# Mutating an antibody Fv against transcription-repair coupling factor

The target was bacterial transcription-repair coupling factor: MFVHHVFFWLSNAGSAEDRAQLLEGLNSLKEIEEIRQLHIGVPADTNRPVIDSSYEFSLLMLFESKEAHDAYQVHPVHQEFVQKCSSLWSKVVIYDAVEA

The starting Fv, numbered sequentially along each chain, was: VH: EVQLVESGGGLVQPGGSLRLSCAASGFAVEFSPMNWVRQAPGKGLEWVGEIRNILTGETTHYAESVKGRFTISRDDSKNSLYLQMNSLKTEDTAVYYCARINVFQSYSKNSNANKDPWGQGTTVTVSS VL: DIVMTQTPLSLSVTPGQPASISCKSSQSLVDKYGFTYLNWVLQKPGQSPQRLIYEASKRASGVPDRFSGSGSGTDFTLKISRVEAEDVGVYYCMQARELYTFGQGTKLEIK

The two are predicted to dock like this:
Amino acid sequence: MFVHHVFFWLSNAGSAEDRAQLLEGLNSLKEIEEIRQLHIGVPADTNRPVIDSSYEFSLLMLFESKEAHDAYQVHPVHQEFVQKCSSLWSKVVIYDAVEA
Amino acid sequence: EVQLVESGGGLVQPGGSLRLSCAASGFAVEFSPMNWVRQAPGKGLEWVGEIRNILTGETTHYAESVKGRFTISRDDSKNSLYLQMNSLKTEDTAVYYCARINVFQSYSKNSNANKDPWGQGTTVTVSS
Amino acid sequence: DIVMTQTPLSLSVTPGQPASISCKSSQSLVDKYGFTYLNWVLQKPGQSPQRLIYEASKRASGVPDRFSGSGSGTDFTLKISRVEAEDVGVYYCMQARELYTFGQGTKLEIK
């Protein structure tokens, strides 16, 4: 199982419209067959120094393999998402993981 | 404002090498669909190659006429795109443009996000 | 490769009159998700190219509404409802479904 976990920060923090548009883009990724499971989240109501809750959205994706992840990367729907949404964010952080 | 500025063109002999640079401002090349396009004297536009953004694999792709001789790279810290041209031929003589070519419209209301900037071009002449 | 064929290769138009440019692709430019990978680009004399139309029919930012694109599948048309002197240049269709391919260009002139 390949885990692809992406965190997004808005360019215009506090913009309800930009937030809604980014969420719409994230939901469009649900069409992509290579994604085994997809979760779109926001920072949980937790507040300790070790917790980074500064991001706007968490996008967690599970793939059967690295090959499925690589197919997702070049998928037309994913390319559309990036082109439509990339000006809405100022920062993206990615954590990729495999089973220990 | 979004802008692309090419540099590095010049006169070179067949078999030589040349490196073109493209400096971007007003947007991040690392998240953008970046391309090189050329135009030979008196001819139409010819796509040369692309580098995909960091979220879509960072893969490079080339027109068959340049594959194996040309290499596209990106330096995100300098917000710049490069074209390394090796084993140059007389048919490579052209004006070379870098371009952000968006296939989709951005959701952003910022009109600059929906522009497709092309640079002014830099001239490469391959001649004995 | 997908071949893009434009007709006509040259147009001479009286100012204020309409113009129409046809573009045909050797393969469908519509993917299984319904997106159409067809753009129109204008290169004015002495200038770098600029995008006019994306997704076959949507005007790029700052492009006047006298420009319109239509078509689907393999047959596409760019129309200018009333040609102005500033519209002179070479018009290219471009496919983006499999890498990128430009048409031959259509030179538009004012007569």

All structures and binding outcomes here were predicted by computation, and none was measured.

## Heavy CDR-H3 at target Q83

For heavy F104L, predicted binding was lower than for the starting design, the initial baseline. Heavy F104 had rested against target Q79, E80, Q83 and K84, with a hydrogen bond from its backbone to Q83. The variant could not be placed reliably, but leucine may have covered this helical surface less well than a broad ring.

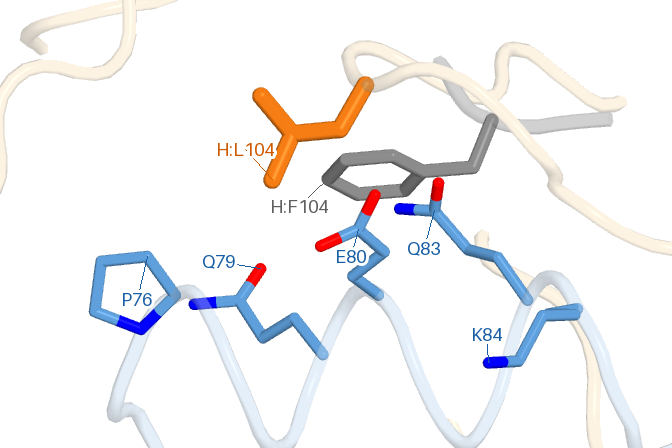
Heavy F104L beside target Q79, E80, Q83 and K84, with the old side chain gray, the new one orange and target residues blue. Each close-up shows one of several predicted models, with close polar atoms joined by dashes; the text follows the consensus of the predictions, so the two can differ.

The heavy N102D variant's affinity was estimated to be lower than the baseline's. The asparagine had only grazed target Q83, and the aspartate variant gave no dependable structure, so the contacts left the loss unexplained.

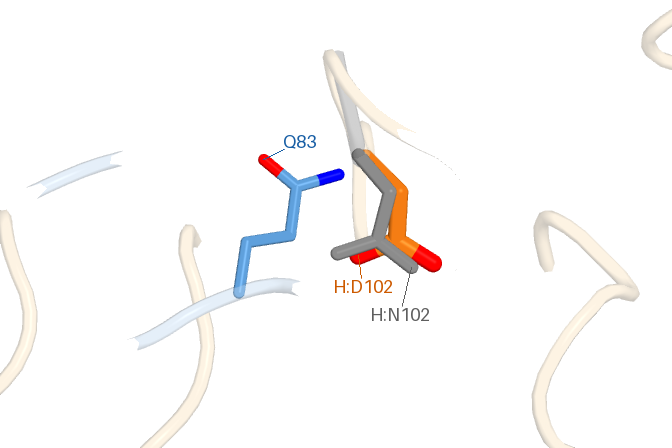
Heavy N102D beside target Q83.

## Heavy CDR-H2 and CDR-H1 around target V82 and W89

Computed against the baseline, heavy T56S was positive for binding. Threonine had lain against target Q79 and V82, whereas serine formed a hydrogen bond to Q79. Removing the methyl group may have let the loop settle closer while keeping a hydroxyl. The mutation was carried forward.

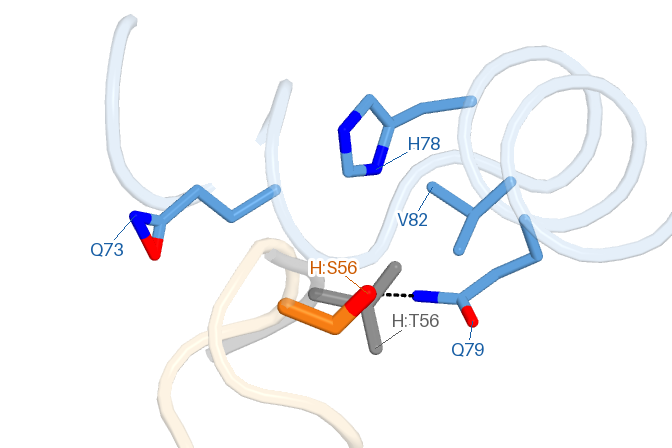
Heavy T56S among target Q73, H78, Q79 and V82.

Consider heavy L55Y, which worsened predicted binding. Leucine had contacted target V82 and W89. Tyrosine kept both, reached target S86 and V92, and hydrogen-bonded to W89, while light K32 gained a salt bridge to target E33. However, heavy F31 lost target W89 and V92, and heavy S106 lost its bond to target S87. The larger ring seemingly made its contacts at a neighbor's expense.

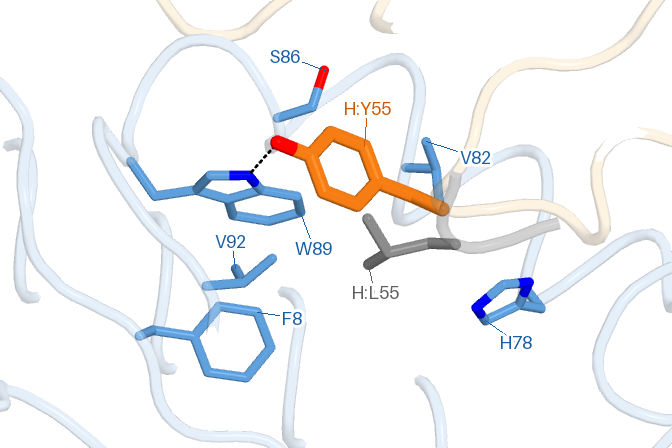
Heavy L55Y among target V82, S86, W89 and V92.

With heavy L55H, the binder was predicted to underperform the baseline by a wide margin. No reliable arrangement emerged to compare with leucine's contacts at target V82 and W89. Together with the tyrosine result, this suggested that the hydrophobic patch suited an aliphatic side chain better than a ring bearing polar groups.

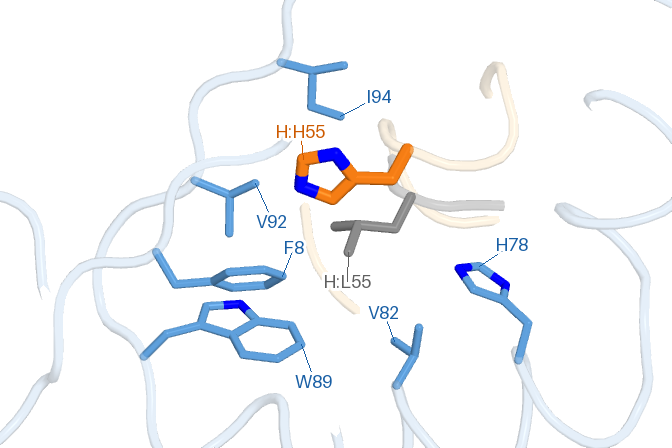
Heavy L55H, laid onto the baseline's pose, near target F8, V82, W89 and V92.

Under heavy S56K, modelled binding was far worse. Serine had bonded to target Q79, while the lysine variant's placement was uncertain. A long, charged chain probably fitted poorly where even threonine had fared worse than serine.

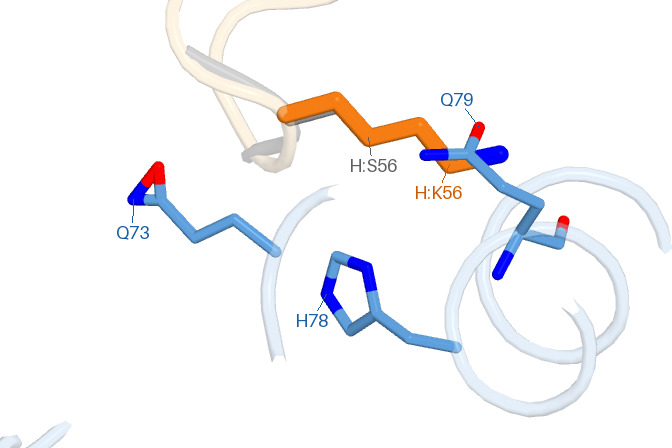
Heavy S56K, laid onto the baseline's pose, near target Q73, H78 and Q79.

For heavy F31R, in CDR-H1, expected binding was far lower. Phenylalanine had covered target W89 and V92. The variant yielded no trustworthy complex, but the likely cost was bringing a charge against nonpolar side chains.

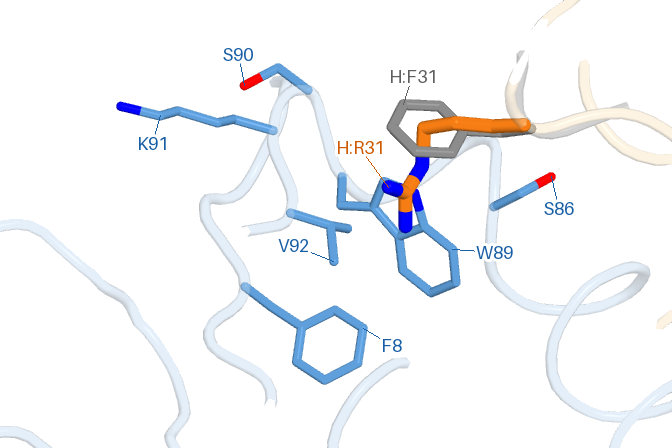
Heavy F31R, laid onto the baseline's pose, near target S86, W89 and V92.

## Heavy CDR-H3 along the target helix

The heavy V103A variant's affinity was estimated to fall below the baseline's. Both residues hydrogen-bonded to target Q83 through their backbone, and heavy S56 gained a bond to the backbone of target Q73. These contacts did not account for the decline.

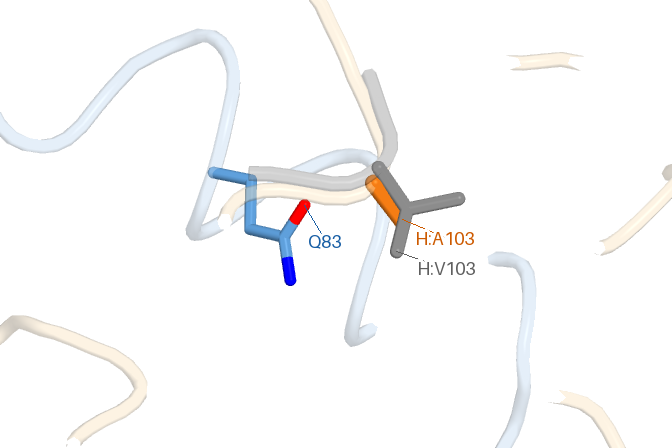
Heavy V103A beside target Q83.

Compared with the baseline, heavy V103S was flat for computed binding, so valine stayed. The backbone bond to target Q83 again survived, as is plausible for a bond that uses no side-chain atoms. Why serine was tolerated better than alanine remained unclear.

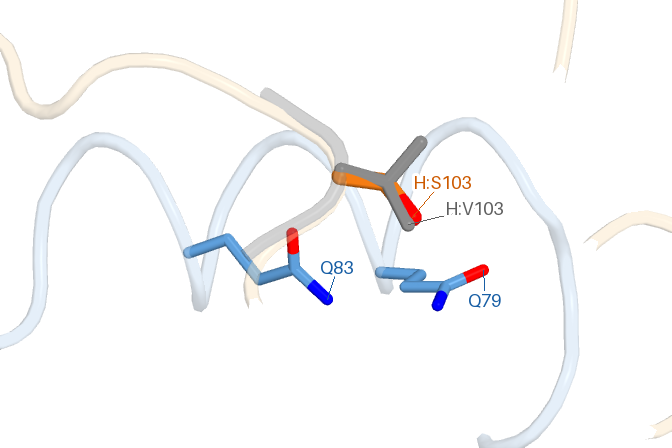
Heavy V103S beside target Q79 and Q83.

The next trial, heavy S106Y, weakened predicted binding. Serine had hydrogen-bonded to target S87 and the backbone of target K84. Tyrosine kept the K84 bond and leaned on that residue, but gave up S87. Although heavy N102 gained contact with target Q83, heavy Y107 lost its packing and backbone bond with target Q21, and light Y33 lost target V77. The added bulk apparently shifted the surrounding interface.

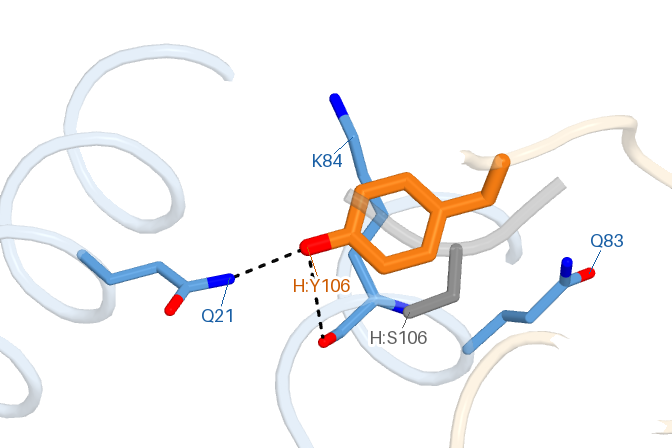
Heavy S106Y near target Q21, Q83 and K84, with the baseline laid onto the new pose.

Assessed with heavy F104R, the binder fell far short of the baseline in the predictions. The phenyl ring had spanned target E80, Q83 and K84, and no convincing placement was found with arginine. Since leucine had also done worse, the ring probably suited the carbon-rich stems of these polar residues. Arginine might additionally have been repelled by K84.

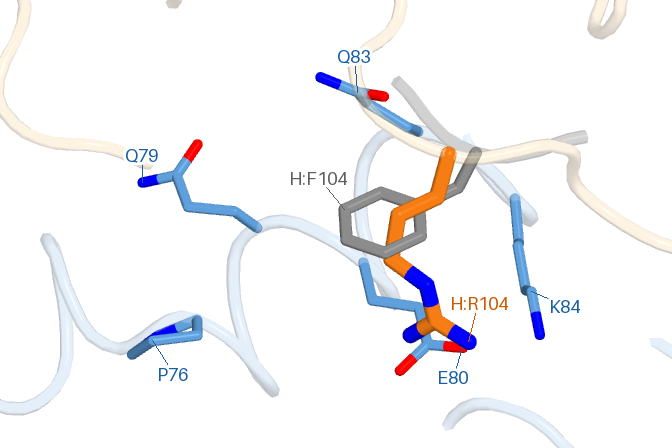
Heavy F104R, laid onto the baseline's pose, near target E80, Q83 and K84.

## Light CDR-L1 at target P76

Under light F35W, computed binding was worse. Phenylalanine had touched target P76 and E80. Tryptophan retained both, added target V77 and hydrogen-bonded to E80. The contacts offered no reason for the drop, showing that a richer set of interactions need not yield a better prediction.

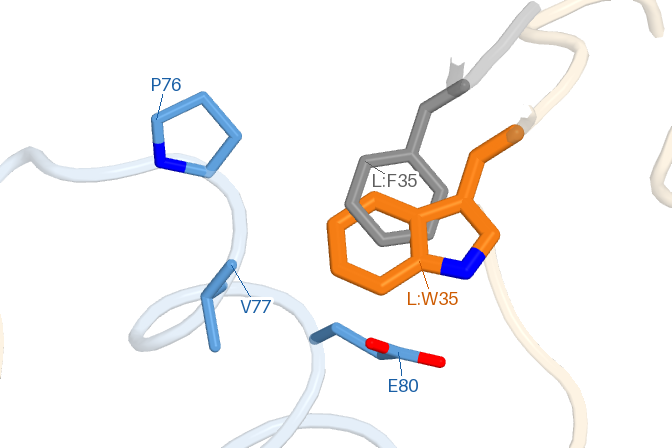
Light F35W beside target P76, V77 and E80.

## The rim of the interface and the residues behind it

For heavy N53D, in CDR-H2, predicted binding was far higher, and the variant became the baseline. Asparagine had brushed target Q79 and V82, and aspartate brushed only V82, while heavy N102 came to rest against target Q83. Such light contact did not explain so large a gain. One possibility was that the carboxylate helped to shape the binding loops.

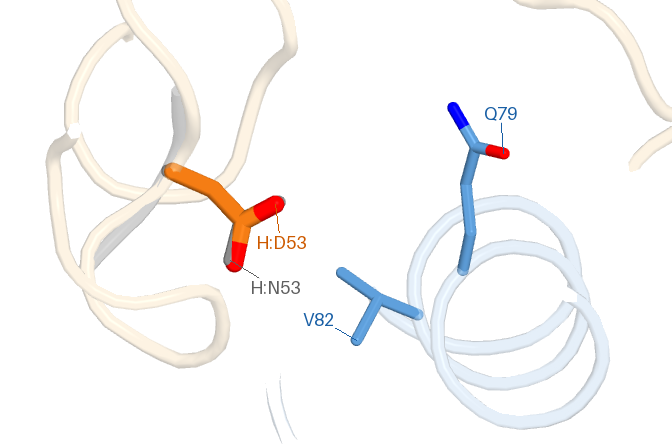
Heavy N53D beside target Q79 and V82.

The heavy V29F variant's estimated affinity was lower than that of this new baseline. Neither residue at this CDR-H1 position held a steady target contact. Elsewhere, heavy F31 gained target S86, and heavy Y107 gained target L88 but lost its backbone bond to target Q21. Heavy N102 and F104 lost their packing against target Q83 and Q79, respectively. The bulkier residue may have altered how the loops sat.

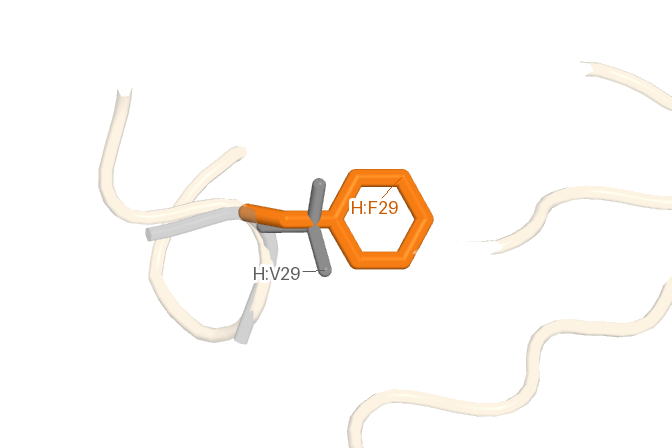
Heavy V29F, with no target residue close enough to be drawn.

Computed against the baseline, light A96L, in CDR-L3, was favorable for binding and was kept. Neither alanine nor leucine consistently reached the target, so direct contacts gave no explanation. Leucine might have supported the loops by filling space within the antibody.

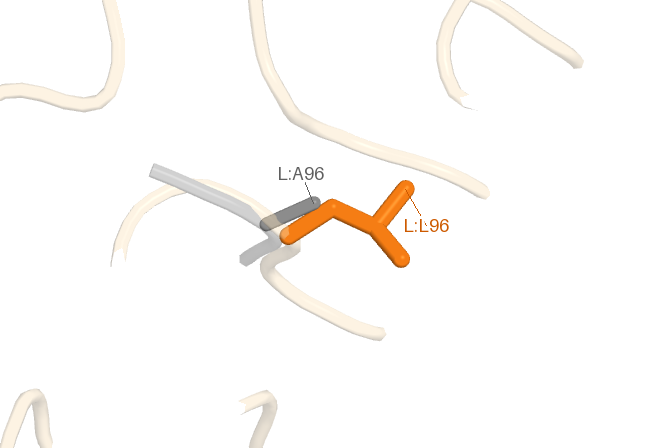
Light A96L, with no target residue close enough to be drawn.

## Heavy CDR-H2 beside target Q73

Consider heavy S56T, which restored the starting residue and greatly worsened predicted binding. In this baseline, serine only skimmed target Q73, V74, H78 and V82. Threonine pressed against target H78, Q79 and V82, but a hydrogen bond from the heavy L55 backbone to target Q73 disappeared. Consistent with the earlier comparison, the methyl group may have held the loop out of position.

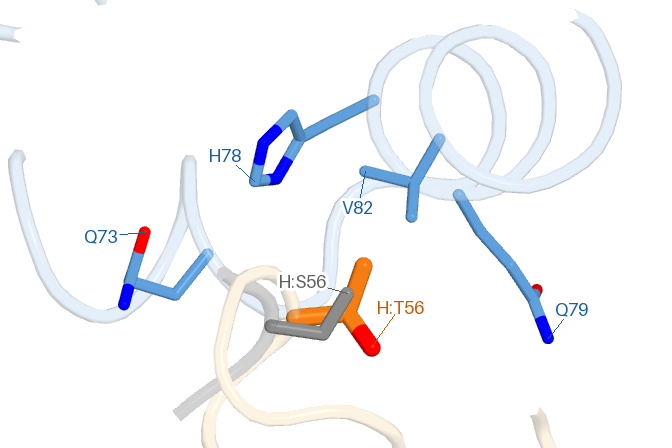
Heavy S56T among target Q73, H78, Q79 and V82.

With heavy G57V, the modelled binder underperformed the baseline. Glycine had scarcely met target Q73. Valine sat against it, yet the heavy L55 backbone bond to Q73 was again lost. Glycine's small size or backbone freedom may have made that bond possible.

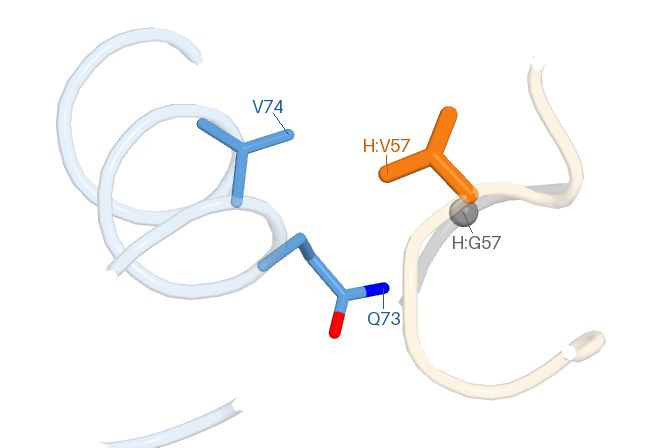
Heavy G57V beside target Q73 and V74.

## The whole interface

The best design carried heavy N53D + heavy T56S + light A96L. It was predicted to bind far better than the start, and its interface was modelled with confidence.

Its sequence was: VH: EVQLVESGGGLVQPGGSLRLSCAASGFAVEFSPMNWVRQAPGKGLEWVGEIRDILSGETTHYAESVKGRFTISRDDSKNSLYLQMNSLKTEDTAVYYCARINVFQSYSKNSNANKDPWGQGTTVTVSS VL: DIVMTQTPLSLSVTPGQPASISCKSSQSLVDKYGFTYLNWVLQKPGQSPQRLIYEASKRASGVPDRFSGSGSGTDFTLKISRVEAEDVGVYYCMQLRELYTFGQGTKLEIK

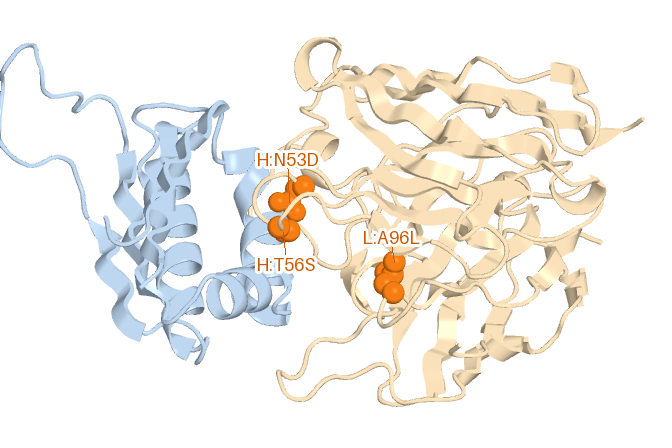
The final complex, with the target pale blue, the binder pale orange and side chains that differ from the start as orange spheres.

The predictions favored nonpolar side chains over the target's hydrophobic patch: phenylalanine at heavy 31 against W89 and V92, and leucine at heavy 55 against F8, V82, W89 and V92. Along the target helix, they favored an aromatic ring at heavy 104, a small hydroxyl at heavy 106, and backbone bonds from heavy 103 and 104 to target Q83. Light 35 did better as phenylalanine than as tryptophan. Heavy Y107 near target Q21, E24 and K84, heavy K109 paired with target E17, and light Y33 at target H75 also formed part of the interface, though none was varied.

Around these contacts, the predictions preferred aspartate at heavy 53, serine at heavy 56, glycine at heavy 57 and leucine at light 96. They disfavored positive charge at heavy 31, 56 and 104, aspartate at heavy 102, alanine at heavy 103 and polar rings at heavy 55. They also disfavored extra bulk at heavy 29, 56, 57 and 106, where new contacts came with the loss of existing hydrogen bonds.